# A nanobody against 5-carboxymethyl-2-hydroxymuconate isomerase

The target was 5-carboxymethyl-2-hydroxymuconate isomerase from Gammaproteobacteria.

Target sequence: MPHLTIQVTPNVSIAHEESFLKVLNKVLWDSGHFGKATDIKARIIPVETFLVGVEDDEQANGFVYAHLKIMSGRDILIRNQLAEQLVATIEQTLGAEQSGRASLQVCVEVEEISAVYHKKMLNS

Starting nanobody, numbered sequentially along the chain: DVQLVESGGGLVQPGGSLRLSCVASGFIFFYYMMGWVRQAPGKGLEWVSDILLLGKTFYADSVKGRFAISRDNAKNTLYLQMNRLKPEDTAVYYCARHSFYSRTPGLDGIDIAGQGTQVTVSS

Predicted complex (target, then binder):
Amino acid sequence: MPHLTIQVTPNVSIAHEESFLKVLNKVLWDSGHFGKATDIKARIIPVETFLVGVEDDEQANGFVYAHLKIMSGRDILIRNQLAEQLVATIEQTLGAEQSGRASLQVCVEVEEISAVYHKKMLNS
Amino acid sequence: DVQLVESGGGLVQPGGSLRLSCVASGFIFFYYMMGWVRQAPGKGLEWVSDILLLGKTFYADSVKGRFAISRDNAKNTLYLQMNRLKPEDTAVYYCARHSFYSRTPGLDGIDIAGQGTQVTVSS
């Protein structure tokens, strides 16, 4: 734990997806709230079918939805700090790449994992 | 090639101010913790300050309250504003990059430093 899932609409430009995930993991690592860097697992999920709003402006708006799941027991101030850092990093990283294209909503949610979570290392 | 190029050093009287700059190239500047270290004549390296990607700062006790580190990620530039300078601040100041995985401020994480800029505080 943690898990970072990035859902992105196809009208959003991400020039270097691996570098994008690297800097997001780096920001989480720098926060000091995670004891082992390899526990931070991030992925991008492209969203093919999407709609933003209620109008027929299907290409005018896009989104990035970042969902971070973390171990329980973190107070709301820590969860809010992580969310703000992820929003700021996504804005810094993607802002230059969206010039003249769809309006982009950057959405971040930080959620505590359920009471039941198992992880096992293989190939040791 | 990774390069860190410092400027802004010089001779200043006690109580004066200087602003150091460091222009970075050859790597993605935003991805790295950056900082300043200094070396007084005949002494070892001393950590001065570090700044994280999003602007969180750390300072050595000897400069806290007098120096302000900042970064402009759009210009790939690191700054050190030095106020109320003292003779003991006389040193060569080096711009430093931490390794990508380093999250602890101080000397241990630094993997590249520039050639330095001389700061002399004297009457």

All structures and binding effects described here were computed rather than measured.

## Binder positions 30 and 101

The F30M mutant was predicted to bind more weakly than the starting design. Binder Phe30 had rested against target Val23, Thr89 and Gln92, whereas methionine reached only Gln92. A flexible chain apparently bridged these helical residues less well than a broad ring.

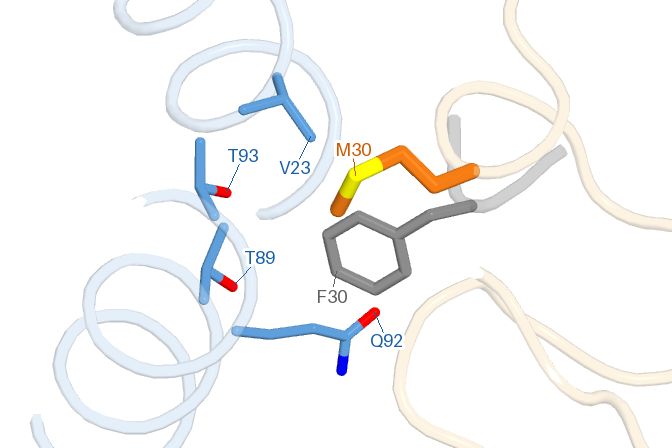
F30M, with the old side chain in gray, the new one in orange, and target Val23, Thr89, Gln92 and Thr93 in blue. Here and below, any dashes link polar atoms that lie close in one sampled model; only those that persist from model to model count as bonds in the text.

Y101L brought a predicted affinity gain over the starting design and was carried forward. Tyrosine and leucine made the same backbone hydrogen bond to target Trp29, so the contacts did not explain the improvement.

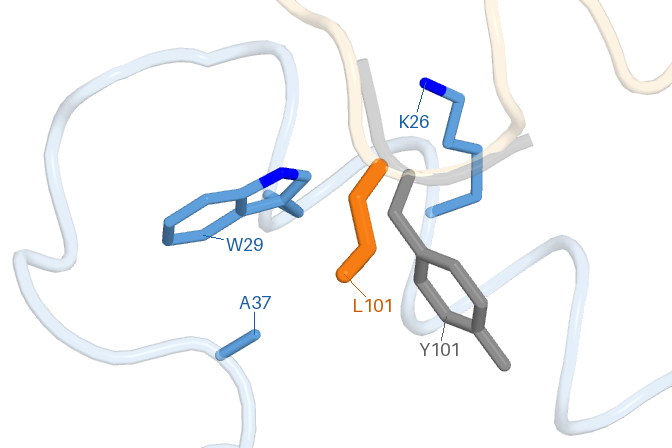
Y101L beside target Lys26, Trp29 and Ala37.

## Binder Arg103 and positions 52–54

With F30L/R103N in place, the modelled binder fell far short of the best design so far. Binder Arg103 had hydrogen-bonded to the backbone of target Trp29 and Phe34 while lying against Trp29 and Asp30. The mutant could not be placed reliably, and the effects of losing the arginine and the phenyl ring could not be separated.

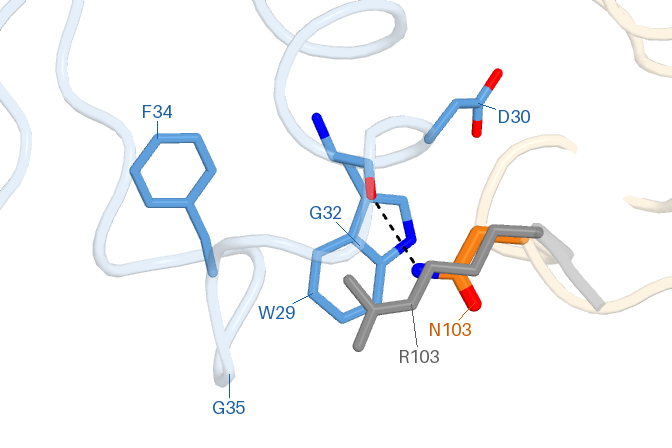
R103N beside target Trp29, Asp30 and Phe34.

For L52A/L101Y, predicted binding deteriorated sharply. Alanine gave up binder Leu52's glancing contact with target Asp30, and the restored tyrosine only brushed target Lys26 and Trp29, without the backbone hydrogen bond. Tyrosine had made that bond in the starting design, so shortening residue 52 may have unsettled the loop carrying it.

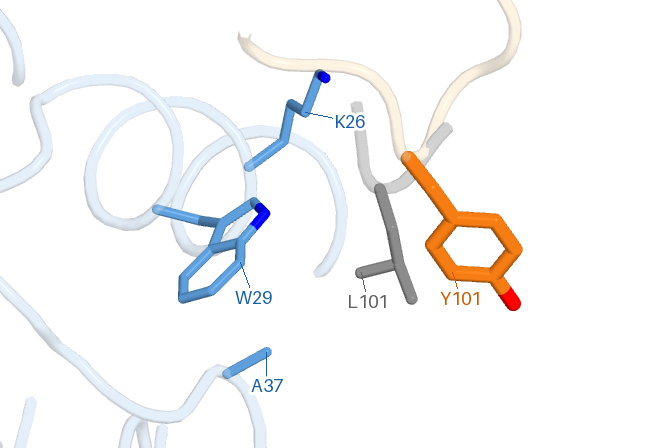
L101Y near target Lys26, Trp29 and Ala37.

Much weaker binding was computed for R103T, and no dependable bound arrangement emerged. This single mutation isolated the importance of binder Arg103. Threonine was probably too short to replace a guanidinium group donating hydrogen bonds to the target backbone.

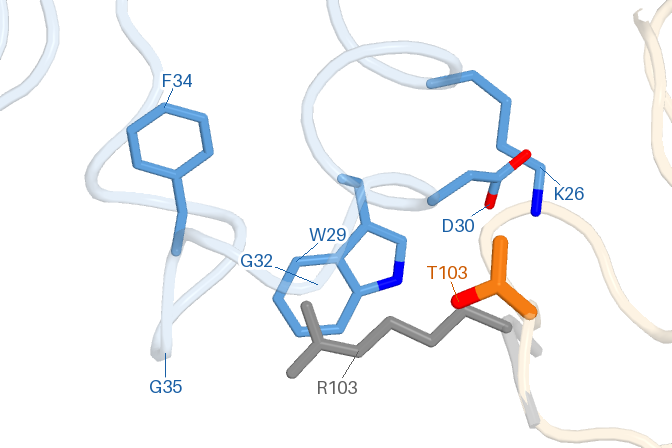
R103T laid onto the earlier design's pose, with target Trp29, Asp30 and Phe34.

L54I/R103N was predicted to be highly detrimental relative to the best design so far. Binder residue 54 kept target Ala88 but traded Gln85 for Thr89. Binder Asn103 still bonded to the backbone of target Trp29 but missed Phe34, suggesting that polarity without reach was insufficient. Binder Tyr31 also stopped packing against target Ser19, and binder Ser102 lost its backbone hydrogen bond to target Lys26.

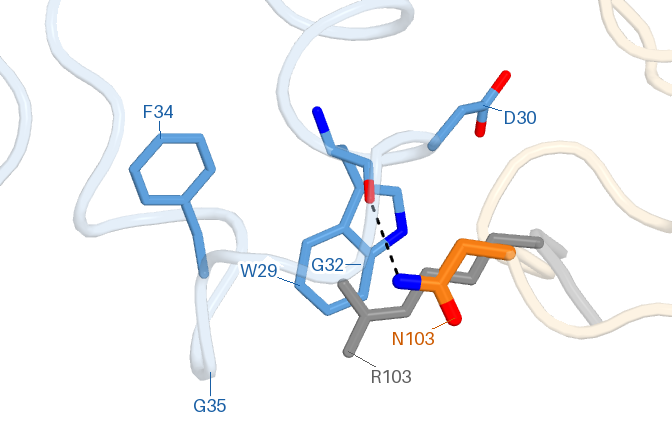
R103N with target Trp29, Asp30, Phe34 and Gly35.

The L53M mutant was about equal to the best design so far in predicted binding and was not kept. Binder residue 53 moved from target Lys26 to Val27, which binder Leu54 now touched too. This hydrophobic packing may have been offset elsewhere, since binder Tyr31 lost its packing against target Ser19, and binder Ser102 its backbone bond to target Lys26.

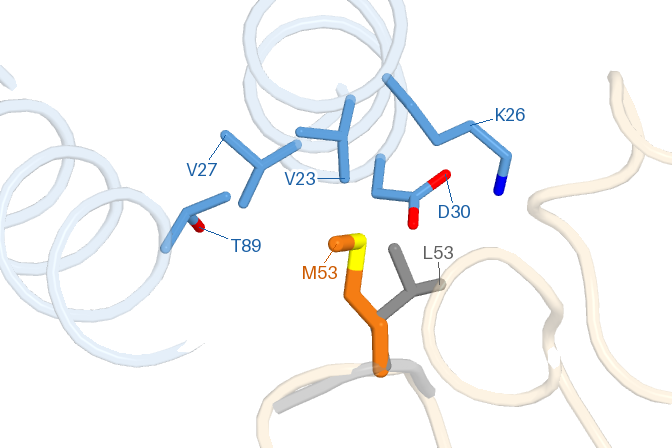
L53M among target Val23, Lys26 and Val27.

## The target helix around Val23 and Lys26

F30Y led to a predicted loss of affinity. The binder's ring kept target Val23 but left Thr89 and Gln92, perhaps because the added hydroxyl fitted poorly there. Binder Tyr31 exchanged packing against target Ser19 for a hydrogen bond to it and gained contact with Lys22, while binder Leu53 parted from target Lys26.

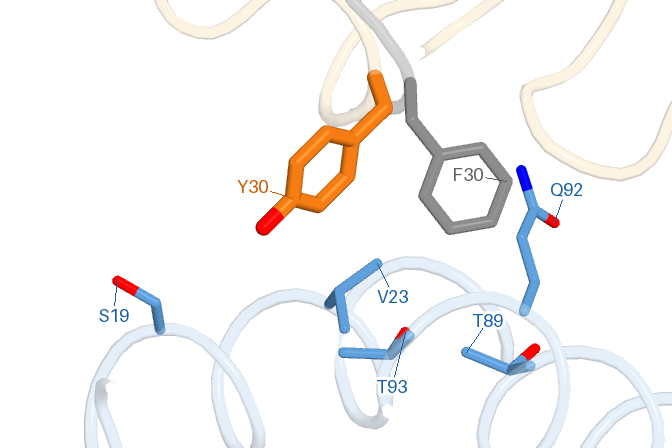
F30Y beside target Ser19, Val23, Thr89 and Gln92.

Carrying Y31Q/L54M, the binder was predicted to underperform the best design so far. Binder Gln31 lay against target Lys22 and Val23 but lacked tyrosine's hydrogen bond to the Ser19 backbone. Binder Met54 met target Ala88 and Thr89 instead of Gln85 and Ala88. Either mutation could have been responsible.

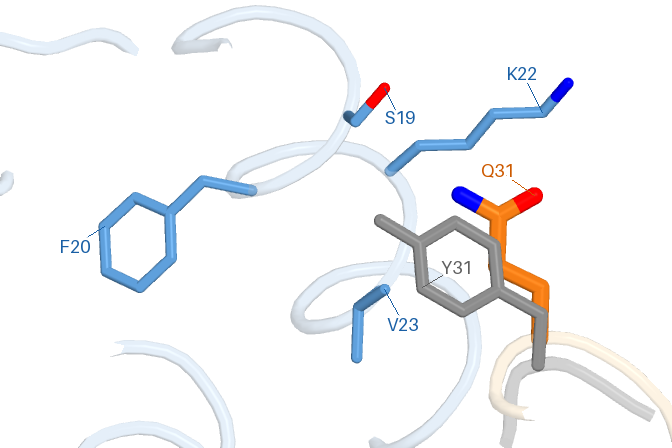
Y31Q near target Ser19, Lys22 and Val23.

For F100G, predicted binding improved, and the mutation was kept alongside Y101L. Glycine gave up the ring's packing against target Lys22 and Lys26 but preserved the backbone hydrogen bond to Lys26. Binder Tyr31 left target Ser19 and settled against both lysines, while binder Leu53 gained target Val27. Removing a bulky side chain seemingly let its neighbors fit the helix better.

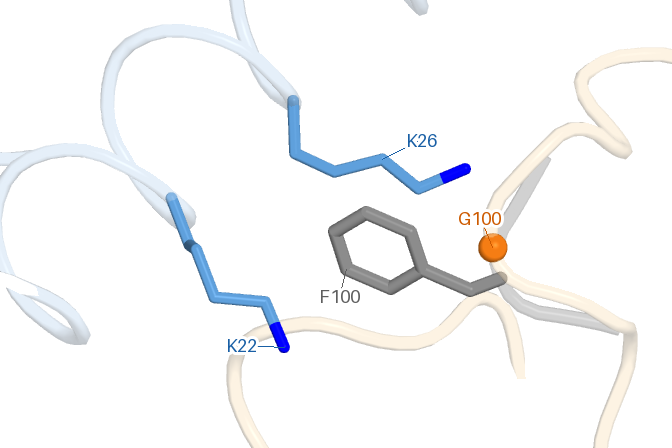
F100G with target Lys22 and Lys26.

Tighter binding was computed for L53M/T57A, and both mutations were carried forward. Binder Met53 added target Val23 to leucine's contacts with Lys26 and Val27, although binder Gly100 lost its backbone bond to target Lys26. Binder residue 57 had no lasting target contact before or after. Since L53M alone had been neutral, the longer side chain may have benefited from F100G, or T57A may have helped indirectly.

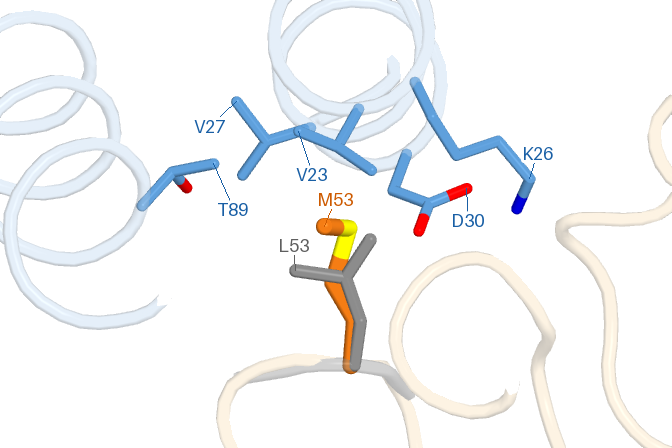
L53M beside target Val23, Lys26, Val27 and Asp30.

Y31W/R103V was expected to harm binding severely relative to the best design so far, and the mutant had no reliable placement. Valine's side chain could not supply the hydrogen bonds of binder Arg103, a plausible cause. Whether tryptophan could replace binder Tyr31 against target Lys22, Val23 and Lys26 remained unresolved.

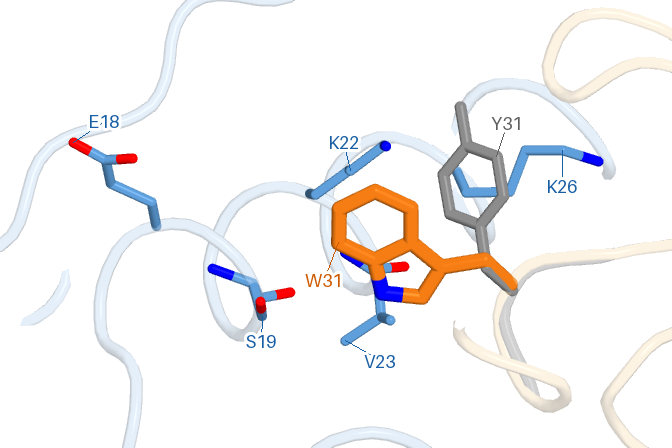
Y31W laid onto the earlier design's pose, with target Lys22, Val23 and Lys26.

The M53L/G100F mutant was a weaker predicted binder than the best design so far. Binder Phe100 regained its packing against both target lysines and its backbone bond, while binder Tyr31 returned from target Lys26 to Ser19. Binder Leu53 touched only target Lys26, and binder Leu54 lost target Val27. This suggested that covering the target's valines mattered more than the recovered contacts.

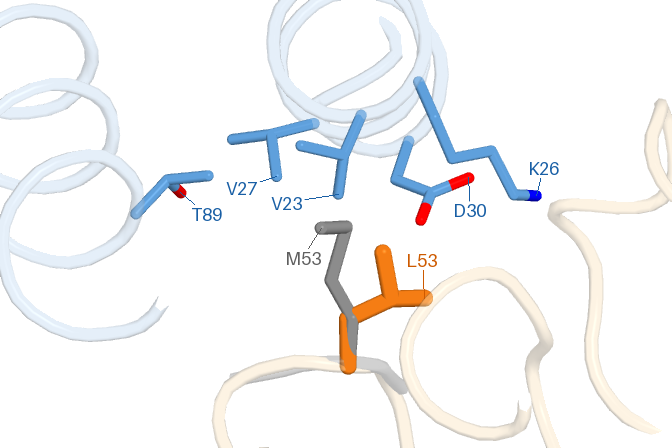
M53L among target Val23, Lys26 and Val27.

## Target Trp29, Asp30 and the neighboring surface

L52A/R103N produced a large drop in predicted affinity. Binder Ala52 lost leucine's contact with target Asp30. Binder Asn103 kept the hydrogen bond to target Trp29 and contact with Asp30, but neither bonded to Phe34 nor packed against Trp29. The backbone bond from binder Ser102 to target Lys26 also disappeared. Both shortened side chains may have contributed.

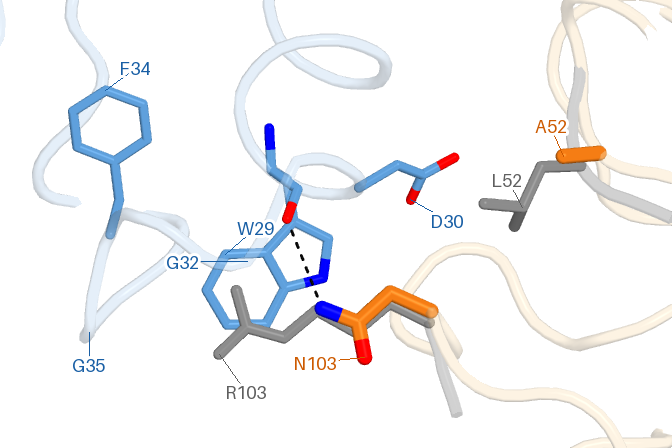
R103N and L52A with target Trp29, Asp30 and Phe34.

With L52N/L101V in place, modelled binding lagged far behind that of the best design so far. Binder Val101 preserved the backbone bond to target Trp29, but the polar binder Asn52 only grazed target Asp30. Binder Phe30, Met53 and Leu54 lost target Thr89, Val23 and Ala88, respectively, suggesting that one or both mutations had loosened the wider hydrophobic patch.

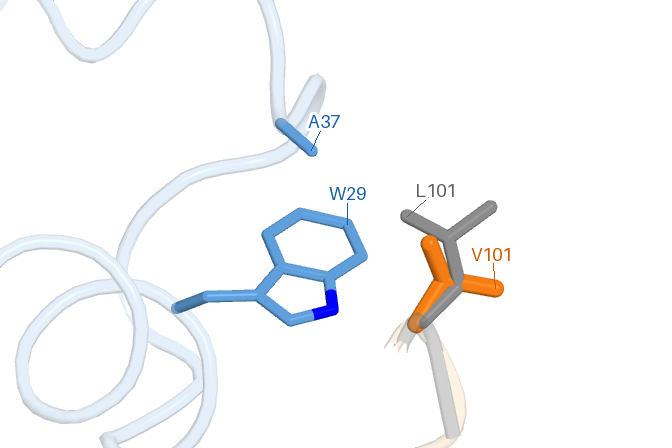
L101V beside target Trp29 and Ala37.

For Y31E/L54W, predicted binding deteriorated greatly, leaving no trustworthy model of the complex. Binder Leu54 had fitted among target Val27, Gln85 and Ala88, where tryptophan may have been too bulky. Glutamate at binder position 31 offered charge complementarity to the target's lysines but removed the aromatic surface that had lain against them. Neither effect was isolated.

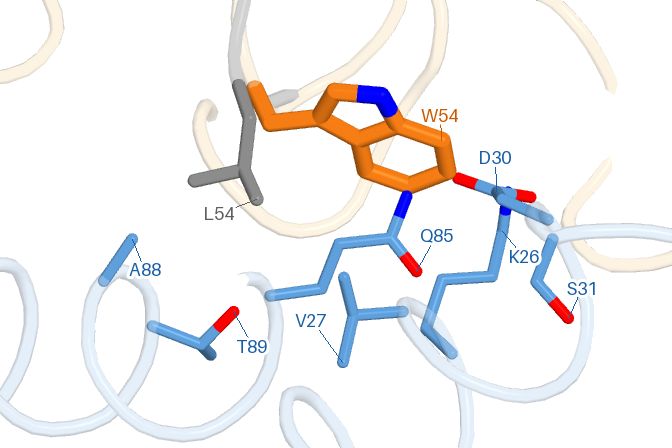
L54W laid onto the earlier design's pose, with target Val27, Gln85 and Ala88.

R103T, now made in the best design so far, was again computed to bind much more weakly. Binder Thr103 touched target Trp29 but made none of arginine's hydrogen bonds. Binder Leu52 lost target Asp30, and binder Ser102 its backbone bond to target Lys26. A new backbone bond between that lysine and binder Tyr31 evidently did not compensate.

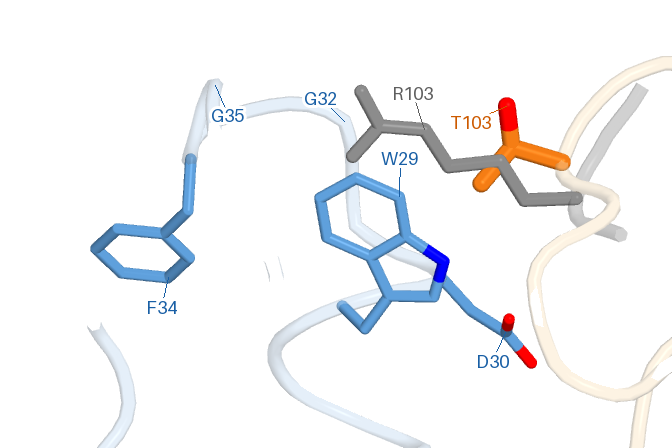
R103T near target Trp29, Asp30 and Phe34.

## The whole interface

The best design overall carried L53M/T57A/F100G/Y101L. Its interface was modelled with confidence, and its predicted binding was far better than that of the starting nanobody.

Final sequence: DVQLVESGGGLVQPGGSLRLSCVASGFIFFYYMMGWVRQAPGKGLEWVSDILMLGKAFYADSVKGRFAISRDNAKNTLYLQMNRLKPEDTAVYYCARHSGLSRTPGLDGIDIAGQGTQVTVSS

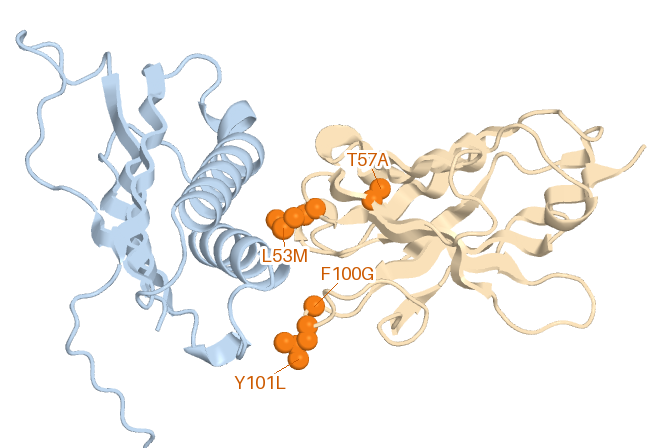
The final complex, with the target in pale blue, the binder in pale orange and the side chains that differ from the start as orange spheres.

Most clearly, the predictions favored arginine at binder position 103, a long hydrogen-bond donor able to reach the target backbone at both Trp29 and Phe34. Every mutant with a shorter residue there fared far worse. Binder Leu101 and Ser102 added backbone bonds to target Trp29 and Lys26, with leucine preferred to tyrosine at 101. At binder position 100, glycine was favored over phenylalanine, despite touching less of the target itself.

Across the target helices, the predictions favored a largely hydrophobic binder surface: a plain phenyl ring at 30, tyrosine at 31, leucines at 52 and 54, and methionine at 53 when accompanied by Gly100 and Ala57. They argued against replacing binder Phe30 with methionine or tyrosine. Less certainly, because the mutations came in pairs, they also disfavored a small or polar residue at 52, loss of the ring at 31, and a reshaped or bulkier side chain at 54.